Substitutions in a nanobody against a DUF1828 domain-containing protein

The target is the DUF1828 domain-containing protein of Companilactobacillus mishanensis: MDEPEYLVFPFEIKDFGKIKMRLIRNKGMVTLSDEGKVQMYVKNNDISQSVISHFLEKYKVKQHGKELFVIVPENELKMAKDRLLQAILGILVN

The starting nanobody, numbered sequentially rather than by an antibody scheme: QVQLQESGGGLVQAGDSLRLSCAASGRTSSIYAMGWFRQAPGKEREFVAASGEDTYYADSVKGRFTISRNNAKNTVYLQMNSLKPEDTAVYYCVAFARRGDSDTTTGKSGLYWGQGTQVTVSS

Structure prediction before any mutation:
């Protein structure tokens, strides 16, 4: 199976779709990424970057360009998905 | 099309428990998941918990709060144990539902929101 691996959450947000996280495994670490989708939504909905920064800092989510992500050891994957989900949900409803 | 009514908030002391309830009415067959957000004074509304096929919890409440759902009653519950002053907030029920073409009653982000119930935890 060479297809990208995703975690898909049932939450569907208007003009965003379902919340999905790309899962990438590398050298015992995992990366969960929104693939830049949140920043695209933010741009289209005039959400303040200060709101985004608040939730990224609160939930220890990193940003590179438009991409929001977390990188953790594989055994912390469950905690990491909850953190990224919390950040995304917080941004999308404010 | 979906109306939500929260109940069970109140003033309690740190360490106490409370149970919030949220009953859905209207077009409830379209509901996929229900959950809770909360908003403390001067802060952004933040995710607490959600229940659908799976359950999801915010880190700050994991191990202390338990979400459950009675689908026959279209009701979601939030059992809040070991309450802390930091849990003080207005708690909003939220429903995630399939939107119809004529659905004009959805709130922010296309979700259905309750009016909120105040939880105050004194030290």
């Amino acid at each position: 199976m060479d297809e990208p691996e995703y975690l898909v959450f049932p939450f569907e947000i208007k003009d965003f779709g379902k919340i999905k996280m790309r899962l990438i495994r590398n050298k015992g670490m995992v990366t969960l990424s929104d693939e830049g989708k949140v920043q695209m939504y933010v741009k289209n909905n005039d959400i303040s970057q200060s709101v985004i920064s608040h939730f990224l800092e609160k939930y220890k989510v990193k940003q590179h360009g438009k991409e929001l992500f977390v990188i953790v050891p594989e055994n912390e994957l469950k905690m990491a998905k909850d953190r990224l989900l919390q950040a995304i949900l917080g941004i999308l409803v404010n | 099309q979906v109306q939500l009514q929260e109940s069970g908030g109140g003033l309690v002391q740190a360490g106490d428990s409370l149970r919030l309830s949220c009953a859905a009415s209207g077009r409830t067959s379209s509901i996929y998941a229900m959950g809770w957000f909360r908003q403390a004074p001067g802060k952004e509304r933040e995710f607490v918990a959600a229940s659908g096929e799976d359950t999801y919890y915010a880190d700050s409440v994991k191990g202390r709060f338990t979400i459950s759902r009675n689908n026959a009653k279209n009701t979601v519950y939030l059992q809040m144990n070991s309450l802390k002053p930091e849990d003080t907030a207005v708690y909003y029920c939220v429903a995630f539902a399939r939107r119809g073409d004529s659905d004009t009653t959805t709130g922010k982000s296309g979700l259905y929101w309750g009016q909120g119930t105040q939880v105050t935890v004194s030290s």

All structures and binding outcomes here are computed predictions, not laboratory measurements.

Design 1. R99I, in CDR3, was predicted to bind much more weakly than the starting nanobody, the first incumbent. Arg99 had lain against Lys14 in a target loop, and with isoleucine no reliable complex emerged. A short, branched hydrocarbon may lack the reach and polarity suited to this charged stretch of the target.

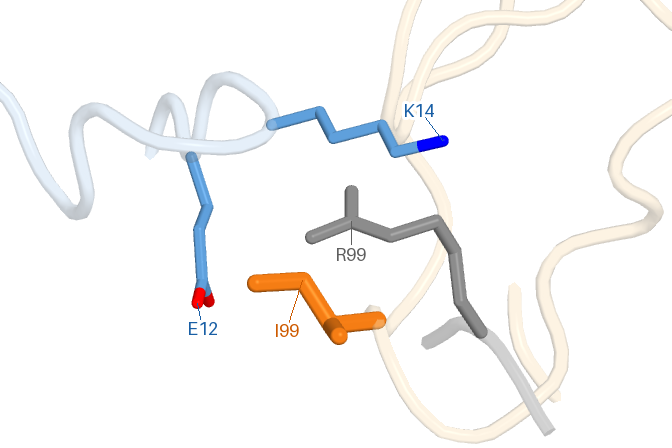
R99I laid onto the incumbent's pose near target Glu12 and Lys14, with the old side chain gray, the new one orange and target residues blue. The close-ups each come from a single predicted structure, whose polar contacts are dashed; a bond that most other predictions lack is treated as absent in the text.

Design 2. Combining F96L and K108V in CDR3 gave a far poorer predicted binder. Phe96 had rested against target Phe11, while Lys108 had leaned on target Val93 and Asn94 and hydrogen-bonded to the Asn94 backbone. The variant could not be placed with confidence. Losing either the aromatic ring or the long, charged side chain could have been responsible.

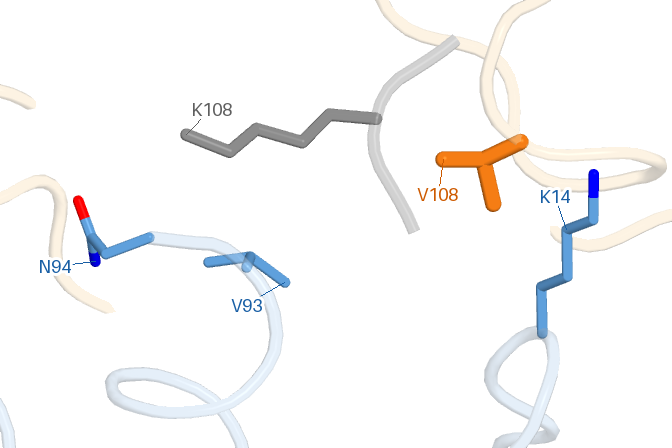
K108V on the incumbent's pose, with target Lys14, Val93 and Asn94.

Design 3. The CDR2 pair A50Y and Y57N underperformed in silico. Tyr50 extended alanine's contact with target Phe11 to Pro10, whereas Asn57 gave up tyrosine's faint touch on target Asp82 and Gln86. Binder Phe47 and Asp59 gained contacts, but the salt bridge from binder Lys62 to target Asp82 disappeared. The added contacts may not have made up for that loss.

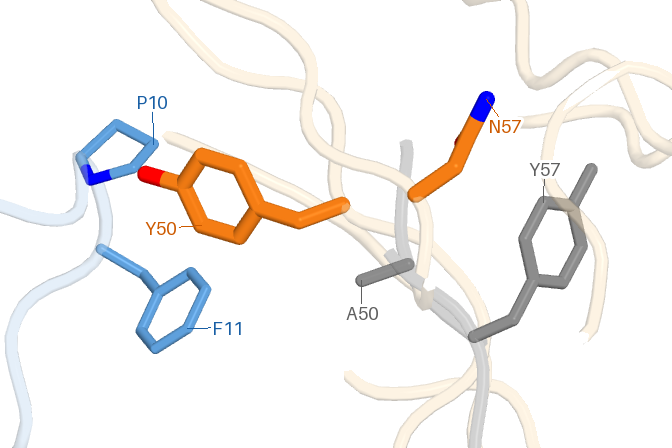
A50Y and Y57N, with target Pro10 and Phe11.

Design 4. A50L with R99N was expected to be a much weaker binder. Leucine added bulk where Ala50 had met target Phe11, and asparagine shortened the side chain that had reached target Lys14. No convincing binding mode remained, so crowding at the first site could not be distinguished from lost reach at the second.

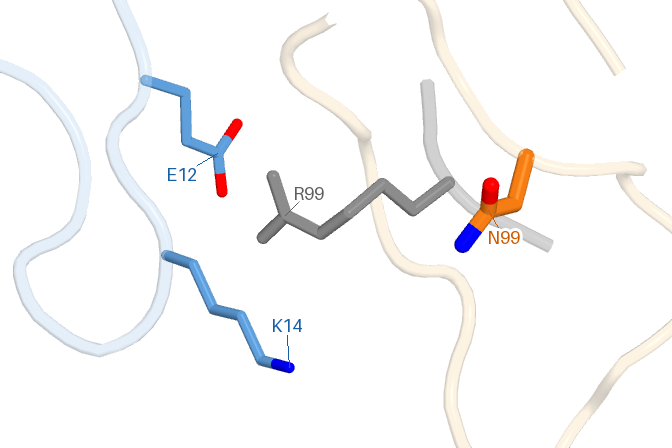
R99N on the incumbent's pose, near target Glu12 and Lys14.

Design 5. Y56R, in CDR2, was predicted to be severely damaging. Tyr56 had nestled among target Phe9, Pro10 and Phe11 in a loop and Leu85 in a helix. Arginine left the complex poorly defined, probably because a flexible, charged side chain is a poor replacement for a broad ring in such a hydrophobic patch.

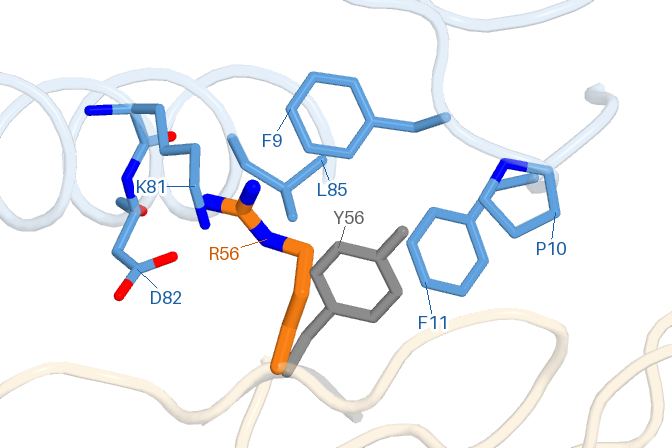
Y56R on the incumbent's pose, among target residues including Phe9, Pro10, Phe11 and Leu85.

Design 6. With R99Q and K108T, the nanobody was predicted to bind more weakly. Gln99 only grazed target Glu12, Ile13 and Lys14, where arginine had packed against Lys14. Thr108 made no lasting contact, giving up lysine's hold on target Val93 and Asn94. Both replacements were shorter and neutral, so reach or positive charge may have mattered.

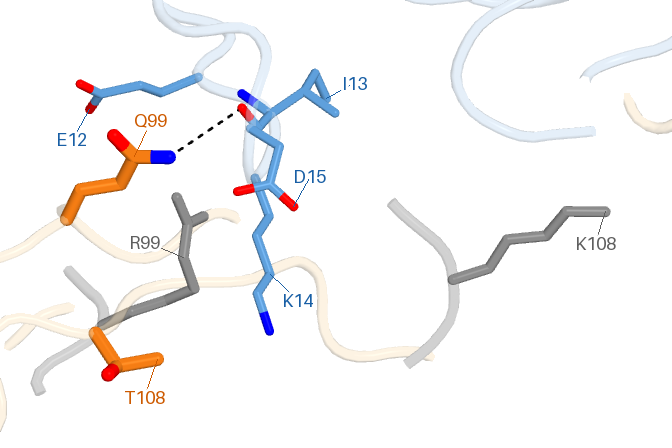
K108T and R99Q, with the old binder laid onto the new pose beside target Glu12, Ile13, Lys14 and Asp15.

Design 7. S109D, in CDR3, produced a poorer predicted binder. Aspartate kept the backbone-to-backbone hydrogen bond with target Lys14 but lost serine's bond to the backbone of target Leu92. Binder Lys108 also slipped off target Val93. A larger, negatively charged group probably sat badly so close to the target's main chain.

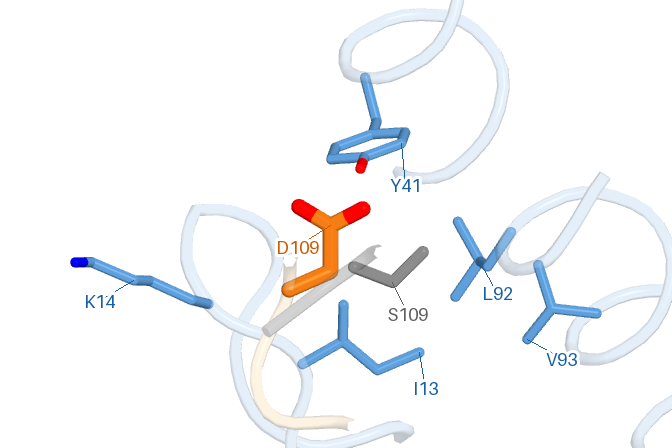
S109D with target Ile13, Lys14, Tyr41, Leu92 and Val93.

Design 8. Pairing A50Y with A58Y in CDR2 underperformed heavily in silico. Ala50 had contacted target Phe11 and Ala58 had just brushed target Gln86, but the variant had no dependable placement. Since Tyr50 had been accommodated in design 3, the ring at position 58, or the combined bulk, may have crowded the interface.

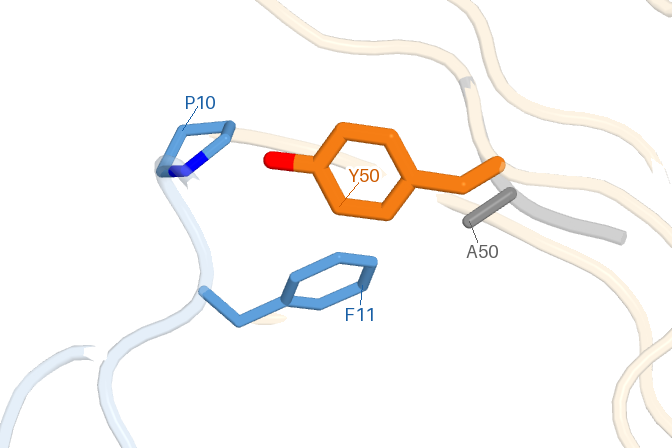
A50Y beside target Pro10 and Phe11.

Design 9. Y56H together with S109G was predicted to be highly damaging. Histidine put a smaller, more polar ring at the target's patch of Phe9, Pro10, Phe11 and Leu85. Glycine removed the hydroxyl from a residue that had hydrogen-bonded to the backbones of target Lys14 and Leu92. The complex became uncertain, and this design alone could not show which substitution was responsible.

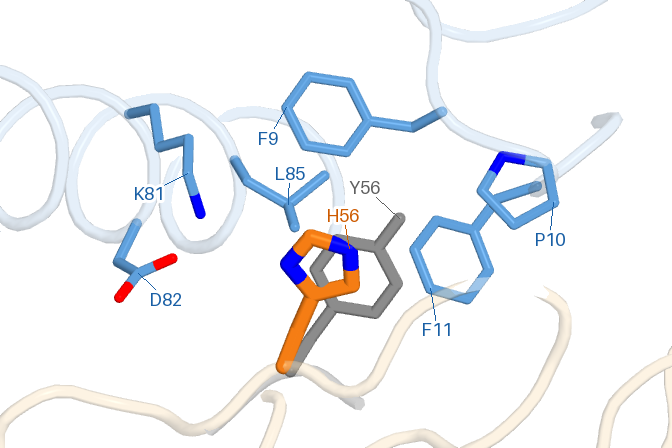
Y56H on the incumbent's pose, near target Phe9, Pro10, Phe11 and Leu85.

Design 10. The CDR3 substitutions S109N and L111I were expected to give a weaker binder. Asn109 preserved serine's hydrogen bonds and added packing against target Ile13, which Ile111 contacted as leucine had. However, binder Lys108 lost its Val93 contact and its bond to Asn94. Elsewhere, binder Glu44 replaced Glu46 in the salt bridge to target Lys58, and binder Tyr32 and Phe47 gained packing. The disturbance of Lys108 may have outweighed those gains.

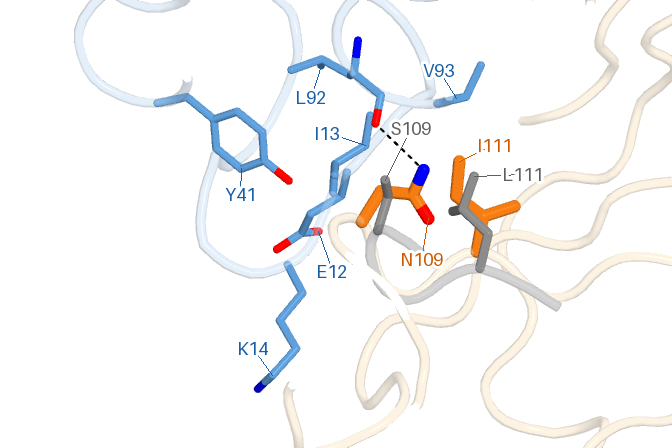
S109N and L111I among target residues including Ile13, Lys14, Leu92 and Val93.

Design 11. Y56N plus K108R was predicted to bind far more weakly, and its position on the target was unresolved. Asparagine removed the ring from the target's Phe9 to Phe11 loop and Leu85, while arginine retained a positive charge in place of the lysine beside target Val93 and Asn94. Design 5 made position 56 the likelier cause, although arginine was not tested alone.

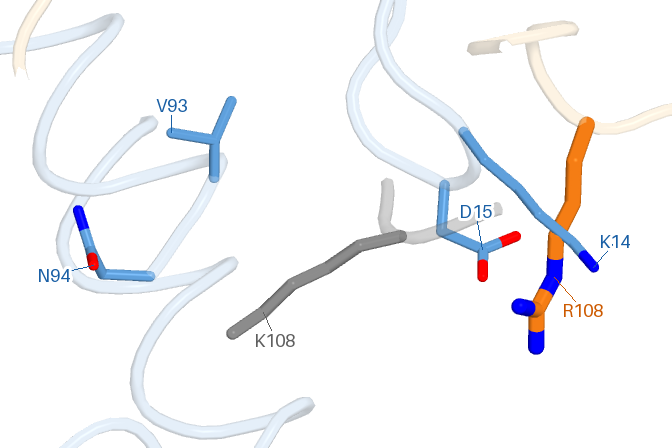
K108R on the incumbent's pose, with target Lys14, Asp15, Val93 and Asn94.

Design 12. S109M on its own underperformed by a wide margin in silico. Serine had fitted against the target backbone at Lys14 and Leu92, whereas methionine yielded no trustworthy complex. Along with the aspartate and asparagine variants, this suggested that there was little room for a larger side chain.

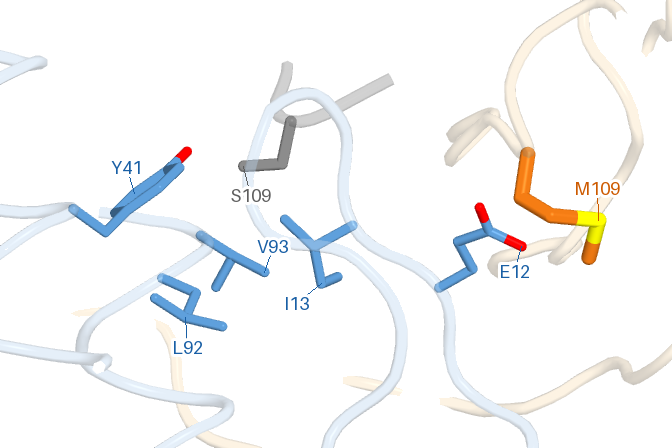
S109M on the incumbent's pose, near target Ile13, Tyr41, Leu92 and Val93.

Design 13. Y56H alone was a much poorer predicted binder, again without a well-defined complex. This substitution was therefore enough to account for design 9. Histidine is aromatic, but its small, polar ring apparently could not cover target Phe9, Pro10, Phe11 and Leu85 as tyrosine had.

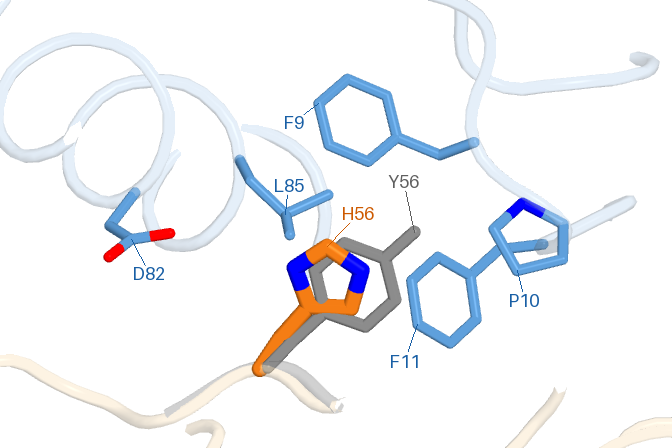
Y56H with target Phe9, Pro10, Phe11, Asp82 and Leu85.

Design 14. Y56V with K108I was expected to be a far weaker binder. Valine offered the target's Phe11 patch much less surface than tyrosine, and isoleucine lacked the amine that lysine had brought to target Asn94. No settled binding mode was found. Hydrophobicity alone seemed insufficient, though the two effects could not be separated.

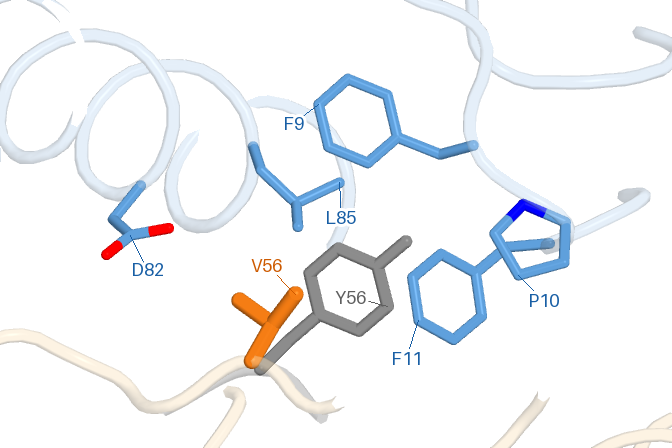
Y56V on the incumbent's pose, near target Phe9, Pro10, Phe11 and Leu85.

Design 15. L111V, in CDR3, was predicted to be very damaging. Leu111 had pressed against target Ile13, and the valine variant could not be positioned reliably. Valine is shorter and branches closer to the backbone, so it may have fallen short of Ile13 or altered the shape of CDR3.

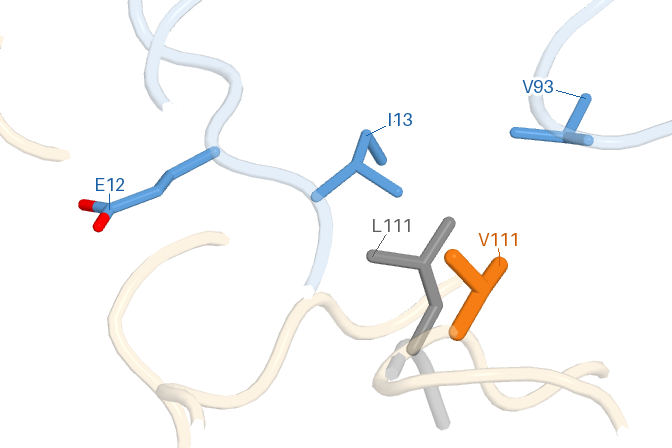
L111V on the incumbent's pose, with target Glu12, Ile13 and Val93.

Design 16. S102W with S109G, both in CDR3, outperformed the starting nanobody in silico and became the incumbent. Ser102 had made no steady contact, but tryptophan spread across target Glu12, Ile13 and Lys14. Gly109 kept the backbone bond to Lys14 and lost the bond to Leu92. Binder Asp59 gained packing on target Gln86, while Arg99 and Leu111 let go of Lys14 and Ile13, respectively. The broad indole ring plausibly took over that surface, perhaps helped by glycine's flexibility, but neither substitution was tested alone.

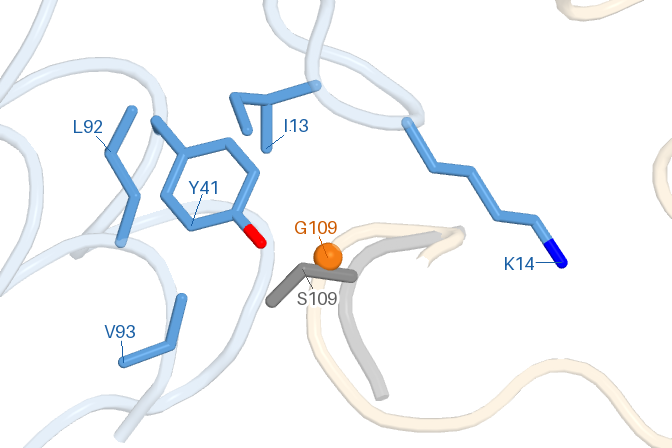
S109G with target Ile13, Lys14, Tyr41, Leu92 and Val93.

Design 17. Adding Y32S in CDR1 and T106S in CDR3 was predicted to be tolerated, with essentially no change, so design 16 remained the incumbent. Tyr32 had hydrogen-bonded to the backbone of target Pro10 and Glu12, while Ser32 made no lasting contact. Position 106 had no steady contact with either side chain. Binder Arg99 gained packing against Glu12, which may have offset the lost bonds.

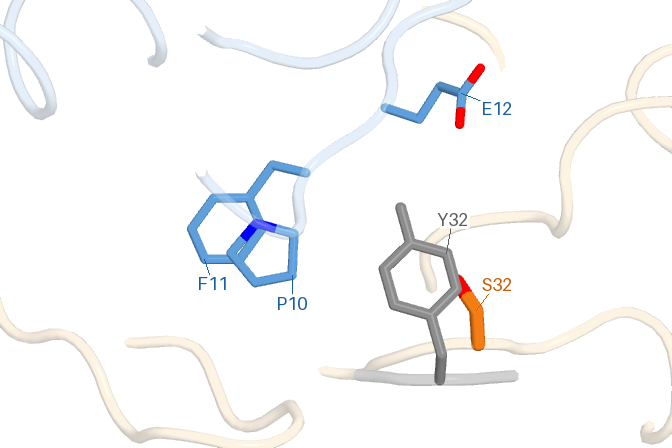
Y32S beside target Pro10, Phe11 and Glu12.

Design 18. With A33I in CDR1, the nanobody was predicted to bind much more tightly than design 16 and replaced it as the incumbent. Alanine had made no sustained contact, whereas isoleucine packed against target Pro10 and Phe11. As the only substitution, it accounted for the gain, probably by filling spare space beside that hydrophobic loop.

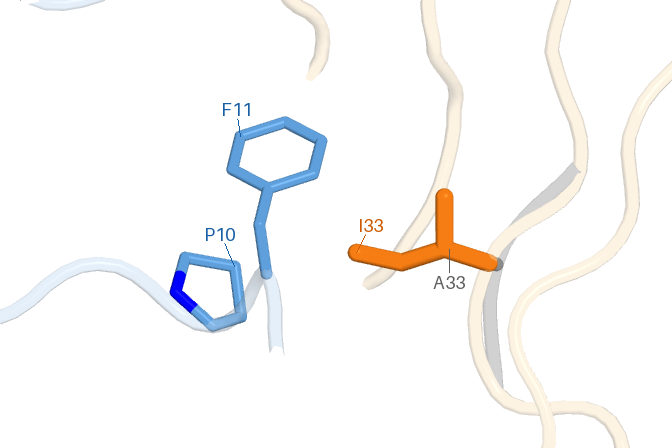
A33I with target Pro10 and Phe11.

Design 18 was the best overall. It carried A33I, S102W and S109G, had a confidently modelled interface, and was expected to be a far stronger binder than the starting nanobody.

Its sequence was: QVQLQESGGGLVQAGDSLRLSCAASGRTSSIYIMGWFRQAPGKEREFVAASGEDTYYADSVKGRFTISRNNAKNTVYLQMNSLKPEDTAVYYCVAFARRGDWDTTTGKGGLYWGQGTQVTVSS

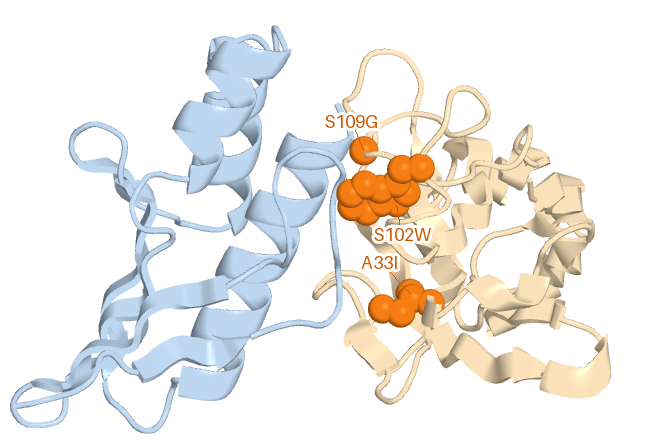
The whole final complex, with the target pale blue, the binder pale orange and the side chains that differ from the start as orange spheres.

The predictions favored close hydrophobic coverage of the target's Phe9 to Phe11 loop. Binder Tyr56 supplied a large aromatic ring that also reached Leu85, Ile33 added aliphatic bulk, and Ala50 and Phe96 met Phe11. Along target Glu12 to Lys14, the favored arrangement combined a broad ring at binder position 102, a long cation in Arg99, which finally formed a salt bridge with Glu12, and a very small residue at 109, bonded through its backbone to Lys14.

On the target's helices, binder Phe37, Phe47 and Trp113 covered the patch formed by Leu89 and Val93, with Lys108 lying against Val93 and the adjacent Asn94. Polar support came from binder Glu46 with target Lys58, Lys62 with Asp82, Asp59 with Gln86, and the Arg45 backbone with Asn94. These positions were retained, and most were never varied.

The predictions argued against replacing Tyr56 with smaller or charged residues, enlarging position 109, and shortening Arg99 or Leu111. Replacing Lys108 or enlarging Ala50 was also disfavored, though only in combination with other substitutions. They favored keeping the existing anchors and adding hydrophobic surface at positions that lay near the target but did not yet touch it.